# Shaping an antibody against a Cro/C1-type helix-turn-helix protein

The target, a Cro/C1-type HTH DNA-binding domain-containing protein: MGDLNRKICDYVATEWIGETQAKTEFALNHNIDEKTARRIYNDKNYTITLYTLNKICEARNIKLSEFFKLLDL

The starting antibody Fv: VH: QVQLLQSGAELVRPGSSVKISCKASGYTFTDYVIHWVKQRPGQGLEWIGQIFPRRDSTHYNGNFRDKATLTADKSSSTAYMHLSSLTSEDSAVYFCARRADGGKAFKYWGQGTLVTVSA VL: DIQMTQSPASLSVSVGETVTITCRASENIQKKLIWYQQKQGKSPQLLVYAVSNLADGVPSRFSGSGSGTQYSLKINSLQSEDFGSYYCQHSYAYPRTFGAGTKLEIK

Predicted starting complex, target first:
């Protein structure tokens, strides 16, 4: 399950957070704490919760089920 | 000023391998994805894949999954592409590129590295 | 994979003419469309991003348009420095893909 968590966090960090220069802006726009955004971006060992992932997906107008299809899971 | 400086041309034999470097300067290396692009002589552009140095995250075009390996050395701000099991189809110019400060367009390009695979 | 069908493959035109290059995506790419110019022996250069935004230093005779699956690059009053190759690219999904290119030759 660490592999799944790593894949989720890698995707969010690379394709979504990596588009912005300001992690505070990402956090605000996705209804999560700035600390959480920075941990996803920087901490390879950060474990994301389903609650947090769902908030990010909702802000991007994508269902959680569709997000997992993007990871080919 | 953002600069991507690639290693020099390579003349190699079929079946061998090559490692191309892309040294970045003028920005925070770990904050930007490095993309790799192939261009065969007289032909178009093909995206090989990308590496995000902060997380060592890679994504490959499926056509290159068994051909290319992308790595990054954060201490030297250098990205690398290793190409294996070379054939004549791998003879090309290879570019590294970085996105603009906003969005995903490739604003900054290396000068290209010519790889020639010759029997 | 999203295929980018670019046309024409080549075009021979005179200075002062107006040129339109088209790029069709195999699926809706939601305006994540980029154009590059590449002169012989050089690296590609960013020309247009997000369909219609000109990169720094790009003359106003260039314009981009489109949505959904259909996009165009227009060059009004072609100049001699405009010859070279033009590529569209989408940034919508993995893998990133380019059109096959349009070689613009001055007649």

Antibody residues carry H: (heavy) or L: (light), while target residues have no prefix. Numbering is sequential along each chain.

The site is largely helical. Initially, CDR-H2 lies across D10, T14, Y41 and N42, CDR-H3 meets the acidic E15 and E19, and CDR-L3 reaches Y11 and E15. All structures and binding effects here come from computer modelling, not measurement.

## 1. H:K104L

In CDR-H3, H:K104 forms salt bridges with E15 and E19 and hydrogen-bonds to the E15 backbone. What does leucine do here?

Result: Predicted affinity falls, and the parent sequence, our running best, stays. The candidate cannot be placed reliably, but this acidic patch probably favors a positive charge.

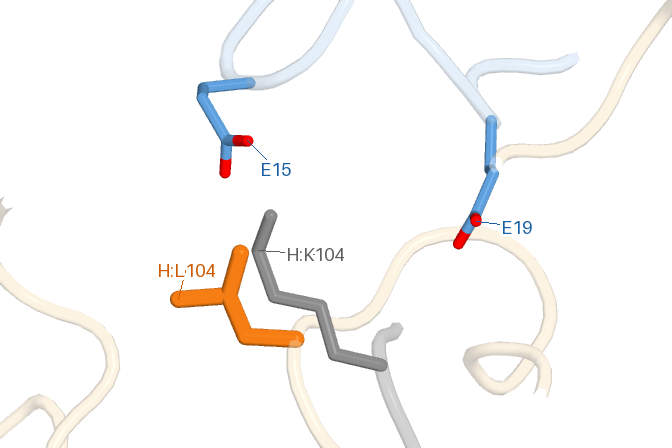
H:K104L, with the old side chain gray, the new one orange, and target residues E15 and E19 blue. The close-ups each come from a single predicted structure, whose polar contacts are dashed; the description keeps to bonds found in a majority of the models.

## 2. H:F52I and L:Y94N

H:F52 in CDR-H2 rests against A13, T14 and Y41. L:Y94 in CDR-L3 contacts Y11 and hydrogen-bonds to E15. What if both are replaced?

Result: Computed binding goes down sharply, and no dependable binding geometry emerges. Lost aromatic packing is a plausible cause, though either mutation could be responsible.

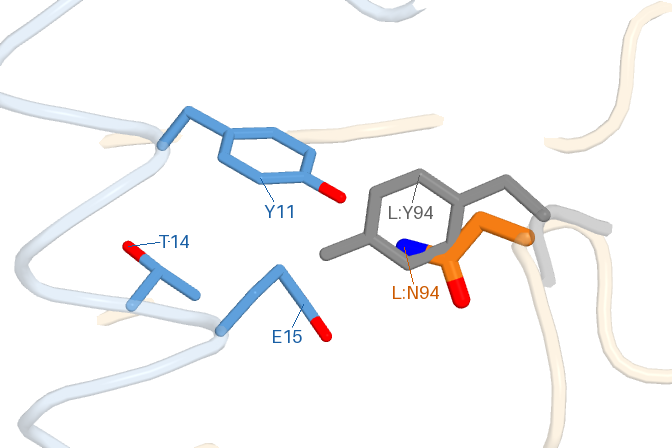
L:Y94N laid onto the parent sequence's pose, near Y11, T14 and E15.

## 3. H:R54H

H:R54 in CDR-H2 lies against Y41 and N42, hydrogen-bonding to the latter. How does histidine compare?

Result: It is far superior by the score and joins the parent sequence. Histidine keeps the N42 bond and Y41 packing, and both it and H:R55 now bond to the Y41 backbone. The compact ring may seat the loop better, outweighing the lost contacts of H:D31 with Y41 and H:R55 with C9.

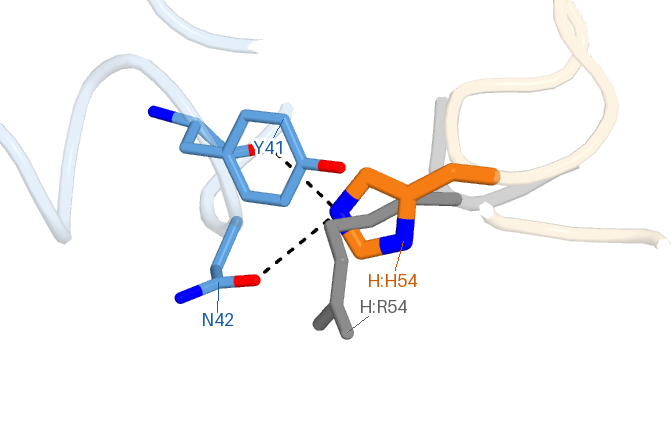
H:R54H beside Y41 and N42.

## 4. L:Y94F

L:Y94 now touches Y11, E15 and L71, hydrogen-bonds to E15, and shares a backbone bond with L70. What happens without its hydroxyl?

Result: Predicted affinity falls steeply. Phenylalanine retains the other contacts but loses L71 and the E15 bond, and the H:K104 salt bridge to E15 disappears. In this setting, the hydroxyl may organize the polar groups around E15.

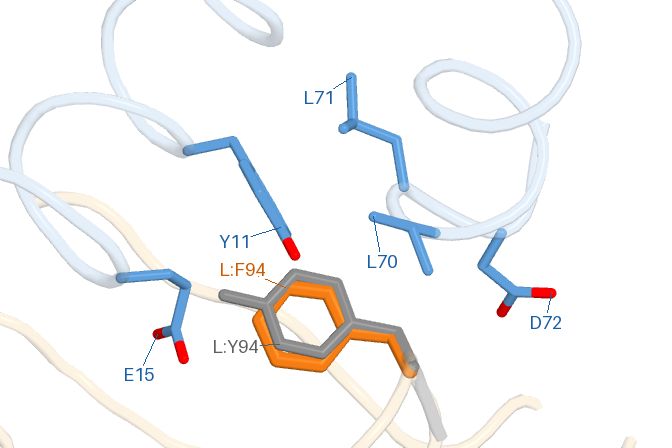
L:Y94F among Y11, E15, L70 and L71.

## 5. L:K32Y and L:Y94F

L:K32 in CDR-L1 has no lasting target contact. What if it becomes tyrosine while L:Y94 gives up the hydroxyl facing E15?

Result: This candidate is far inferior by the score. L:Y32 only grazes R60, apparently too little to offset L:F94, which again lacks the E15 bond and L71 contact.

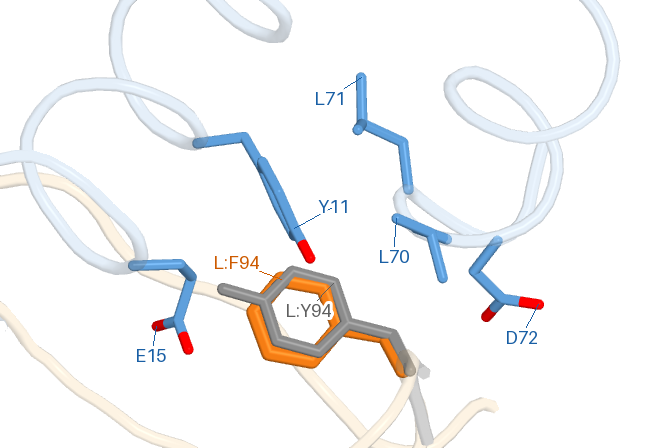
L:Y94F with Y11, E15, L70 and L71.

## 6. H:G103D and L:Y94D

H:G103 in CDR-H3 brushes E19, and L:Y94 sits against Y11, E15 and L71. How does aspartate fare at both?

Result: Computed binding goes down a long way, leaving the pose uncertain. The new negative charges probably repel the target's glutamates, and losing the ring may add to the cost.

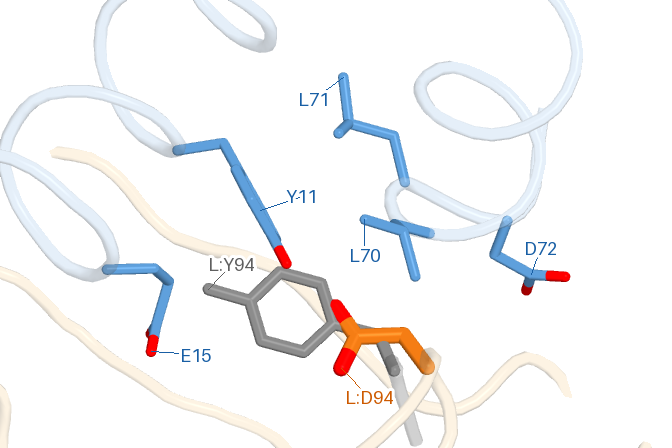
L:Y94D near Y11, E15, L71 and D72.

## 7. H:R99Y

H:R99 in CDR-H3 hydrogen-bonds to the G18 backbone. What follows a switch to tyrosine?

Result: Predicted affinity falls. Tyrosine finds no stable partner, and H:K104 loses its salt bridge with E19. Arginine may help hold this loop against the acidic surface.

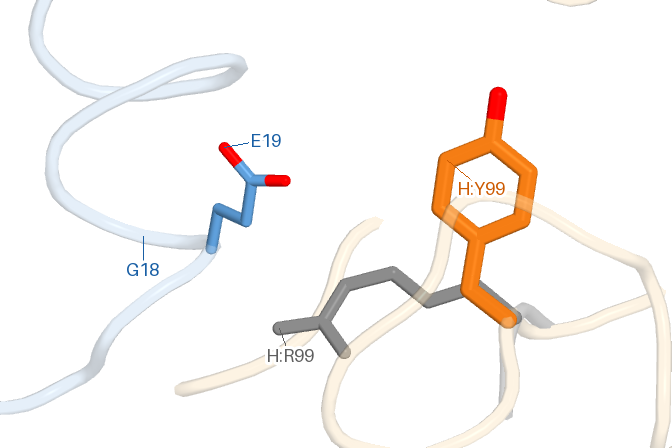
H:R99Y beside G18 and E19.

## 8. H:F52R

H:F52 covers T14 and Y41. What is the effect of arginine?

Result: The candidate is much inferior by the score and has no trustworthy pose. A flexible, charged side chain probably substitutes poorly for a flat, nonpolar ring.

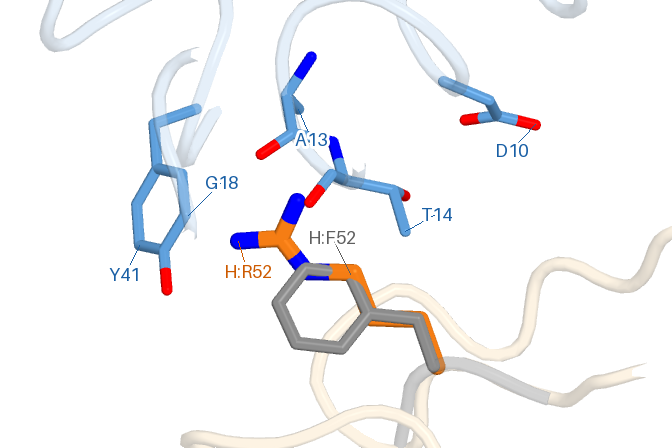
H:F52R laid onto the parent sequence's pose, near D10, A13, T14 and Y41.

## 9. H:H54Y and H:R99G

H:H54 bonds to N42 and the Y41 backbone, and H:R99 to the G18 backbone. What do tyrosine and glycine bring?

Result: Computed binding goes down heavily. H:Y54 keeps the Y41 packing and N42 bond but misses the backbone, H:G99 makes no steady contact, and H:K104 loses its E15 salt bridge. Either mutation could have loosened its loop.

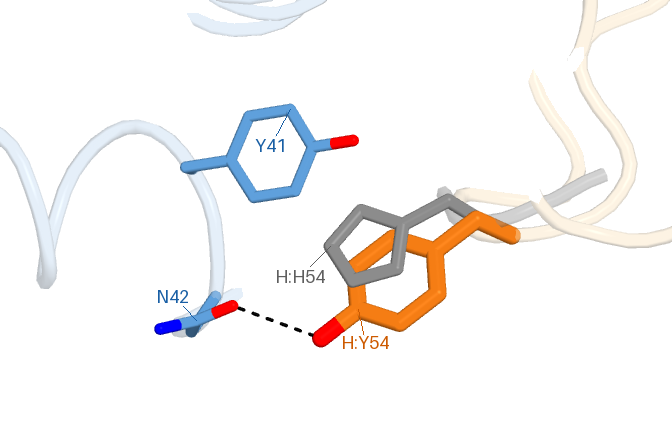
H:H54Y against Y41 and N42.

## 10. H:F52I

What happens when isoleucine replaces the H:F52 ring over T14 and Y41, with no other mutation?

Result: Predicted affinity falls sharply, and the complex cannot be modelled with confidence. Hydrophobicity alone seems insufficient; the ring's size and flat shape probably matter.

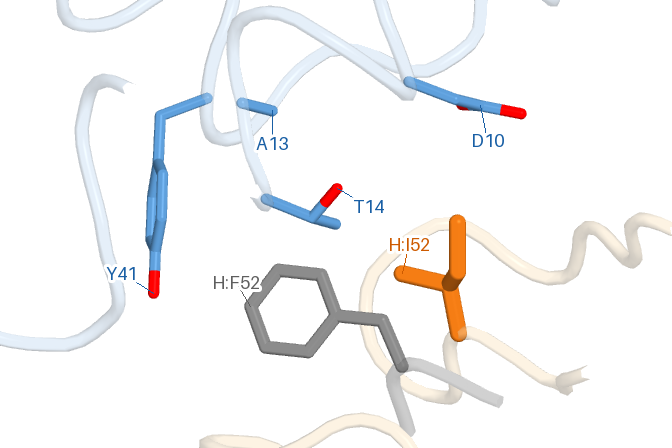
H:F52I near D10, A13, T14 and Y41.

## 11. L:K32Y, L:Y94F and L:R96Q

In CDR-L3, L:R96 forms a salt bridge with E15, which L:Y94 also bonds to; L:K32 has no steady partner. What if L:R96Q accompanies the mutations of candidate 5?

Result: Computed binding goes up, and all three enter the parent sequence. L:Y32 hydrogen-bonds to E19 and R60, and L:F94 keeps the L71 contact. L:Q96 lets go of E15, while H:Q50 moves its bond from E15 to T14.

Only L:R96Q separates this candidate from candidate 5, so it makes the difference in this background. Removing arginine may let both rings settle better, though the mutation is untested alone.

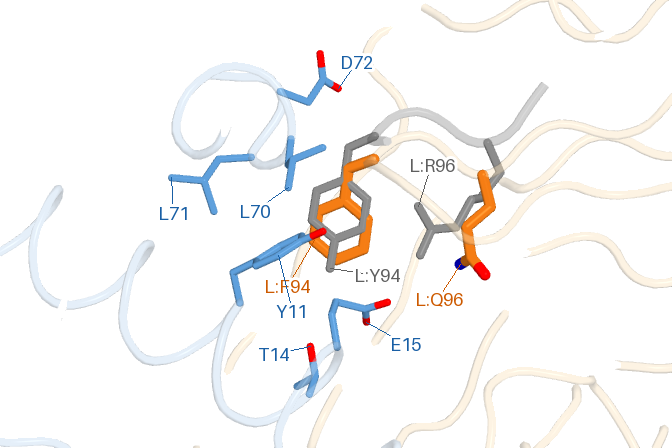
L:Y94F and L:R96Q with Y11, T14, E15 and L71.

## 12. L:Y32G, L:S91A and L:Y92R

L:Y32 bonds to E19 and R60. In CDR-L3, L:S91 skims E15, while L:Y92 leans on L70 and bonds through its backbone to Y11. How does changing all three play out?

Result: The candidate is inferior by the score. L:G32 loses its partners, L:A91 still skims E15, and L:R92 keeps L70 without the Y11 bond. The missing hydrogen bonds are a likely cause, but no mutation is isolated.

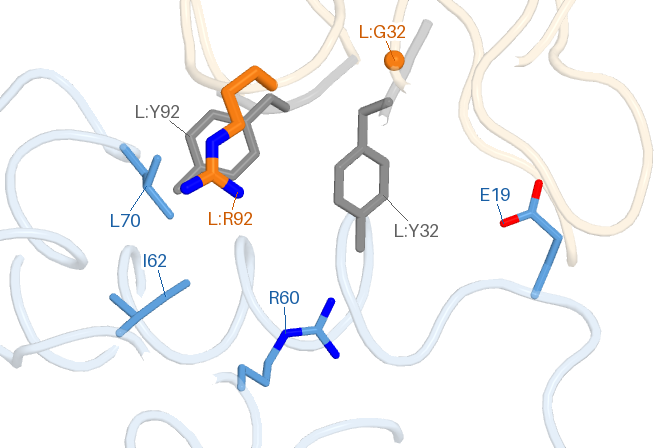
L:Y92R and L:Y32G near E19, R60, I62 and L70.

## 13. L:E27N and L:Q30R

Neither L:E27 nor L:Q30 in CDR-L1 consistently touches the target. What do asparagine and arginine change?

Result: Predicted affinity rises, and both are carried forward. L:R30 hydrogen-bonds to the backbone of R60 and N61, L:Y92 gains a bond to E66, and L:N27 remains unengaged. Arginine's long reach plausibly explains the gain, although removing the negative charge at L:E27 may contribute.

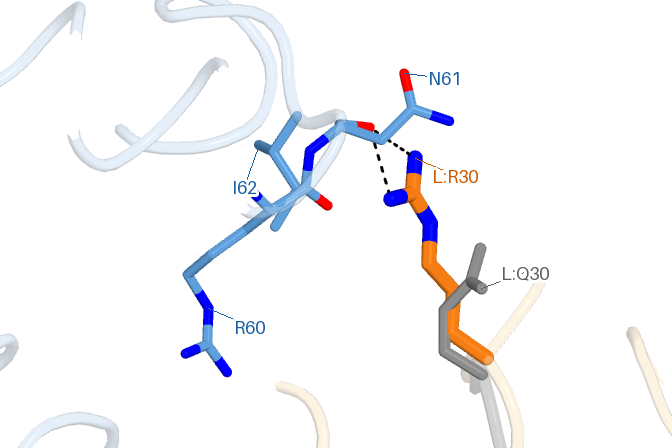
L:Q30R beside R60, N61 and I62.

## 14. L:Y32F

L:Y32 rests on E19 and hydrogen-bonds to E19 and R60. How does the ring behave without its hydroxyl?

Result: Computed binding goes down steeply. Phenylalanine holds neither residue, and H:H54 loses its Y41 backbone bond, although L:R30 gains a salt bridge with E66. The hydroxyl appears to anchor the ring between charged neighbors.

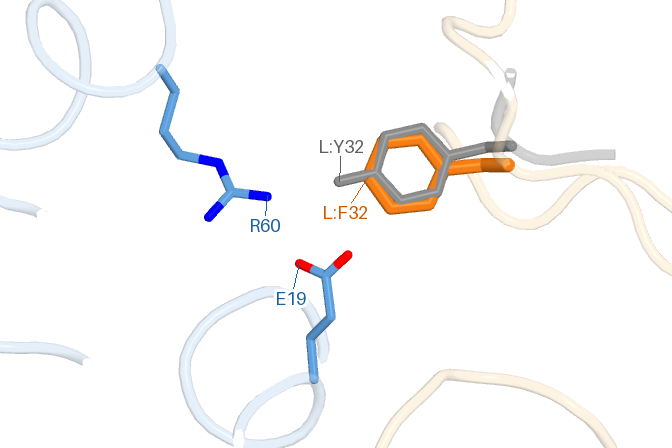
L:Y32F with E19 and R60.

## 15. L:Y32F, L:Y92F and L:A93E

L:Y32 bonds to E19 and R60, and L:Y92 to Y11 and E66. Both L:Y92 and L:A93 touch L70. What comes of removing the hydroxyls and adding glutamate?

Result: The candidate is far inferior by the score. L:F32 disengages, while L:F92 and L:E93 retain only L70 packing. L:Y32F alone could account for a large fall, so the other mutations' effects remain unclear.

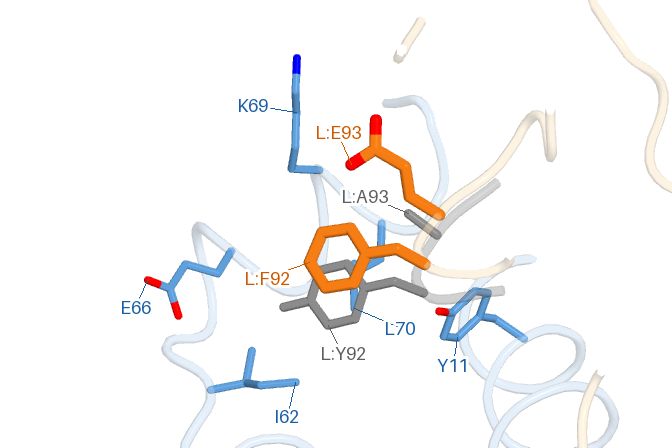
L:Y92F and L:A93E near Y11, E66, K69 and L70.

## 16. H:H54N and H:R99H

H:H54 packs against and bonds to Y41 and N42, while H:R99 now forms a salt bridge with E15. How do asparagine and histidine compare?

Result: Predicted affinity falls greatly. H:N54 preserves the hydrogen bonds but not the packing, and H:H99 merely brushes G18 and Q21. Losing the ring, the charge, or both probably outweighs the salt bridges gained elsewhere.

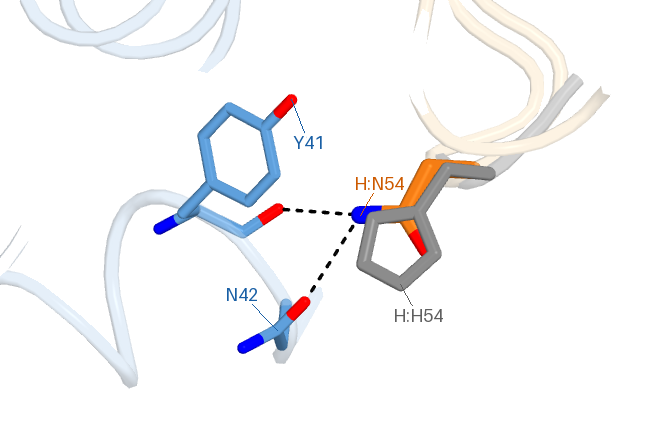
H:H54N next to Y41 and N42.

## 17. H:Q50S, H:R55D and L:R30M

In CDR-H2, H:Q50 bonds to T14, and H:R55 pairs with D10 and bonds to the I40 backbone, while lying near the like-charged R6. L:R30 holds the backbone of R60 and N61. What happens when all three change?

Result: Computed binding goes down sharply, with no reliable pose, so the parent sequence stands. Aspartate may repel D10, while the shorter serine and nonpolar methionine may forfeit hydrogen bonds; their shares cannot be separated.

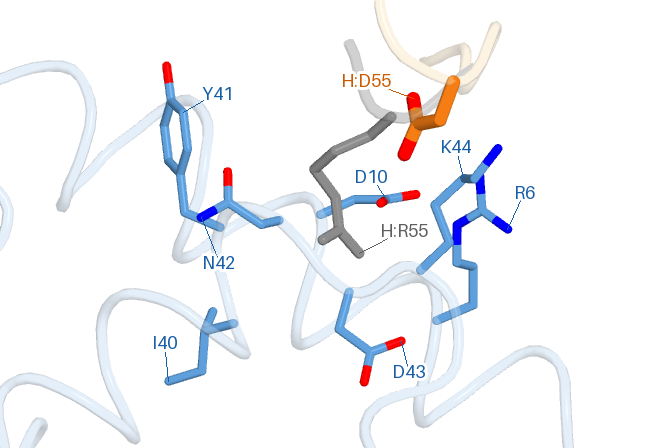
H:R55D laid onto the parent sequence's pose, near R6, D10, I40 and K44.

## What does this target want from a binder?

The best design is candidate 13, far superior to the start in predicted binding. It carries H:R54H, L:E27N, L:Q30R, L:K32Y, L:Y94F and L:R96Q.

Its sequence: VH: QVQLLQSGAELVRPGSSVKISCKASGYTFTDYVIHWVKQRPGQGLEWIGQIFPHRDSTHYNGNFRDKATLTADKSSSTAYMHLSSLTSEDSAVYFCARRADGGKAFKYWGQGTLVTVSA VL: DIQMTQSPASLSVSVGETVTITCRASNNIRKYLIWYQQKQGKSPQLLVYAVSNLADGVPSRFSGSGSGTQYSLKINSLQSEDFGSYYCQHSYAFPQTFGAGTKLEIK

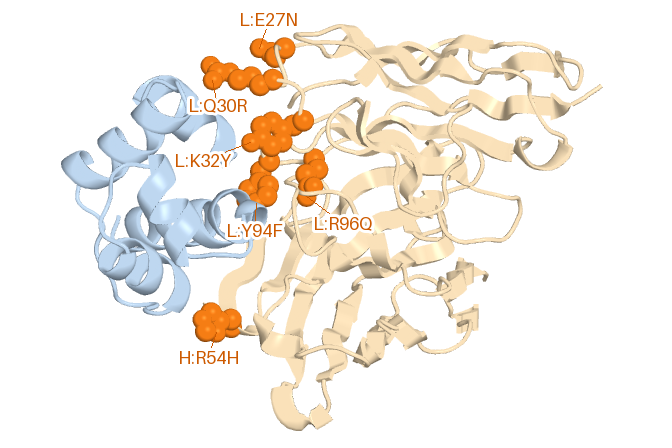
The final complex, with the target pale blue, the binder pale orange, and side chains that differ from the start as orange spheres.

On the heavy chain, the predictions favor an aromatic H:F52 over T14 and Y41, and a compact H:H54 that both packs and hydrogen-bonds at Y41 and N42. They also favor keeping positive side chains opposite the acidic helix: H:R55 at D10, and H:R99 and H:K104 around E15.

On the light chain, they favor the L:Y32 hydroxyl between E19 and R60, probably a long hydrogen-bond donor like L:R30 at the R60 and N61 backbone, and a ring like L:F94 against Y11 and L71. Context matters, since that phenylalanine scores well only alongside L:K32Y and L:R96Q.

The predictions argue against removing the rings at H:F52 and L:F94, stripping the L:Y32 hydroxyl, neutralizing the positive charges of CDR-H3, or placing acids opposite D10, E15 and E19.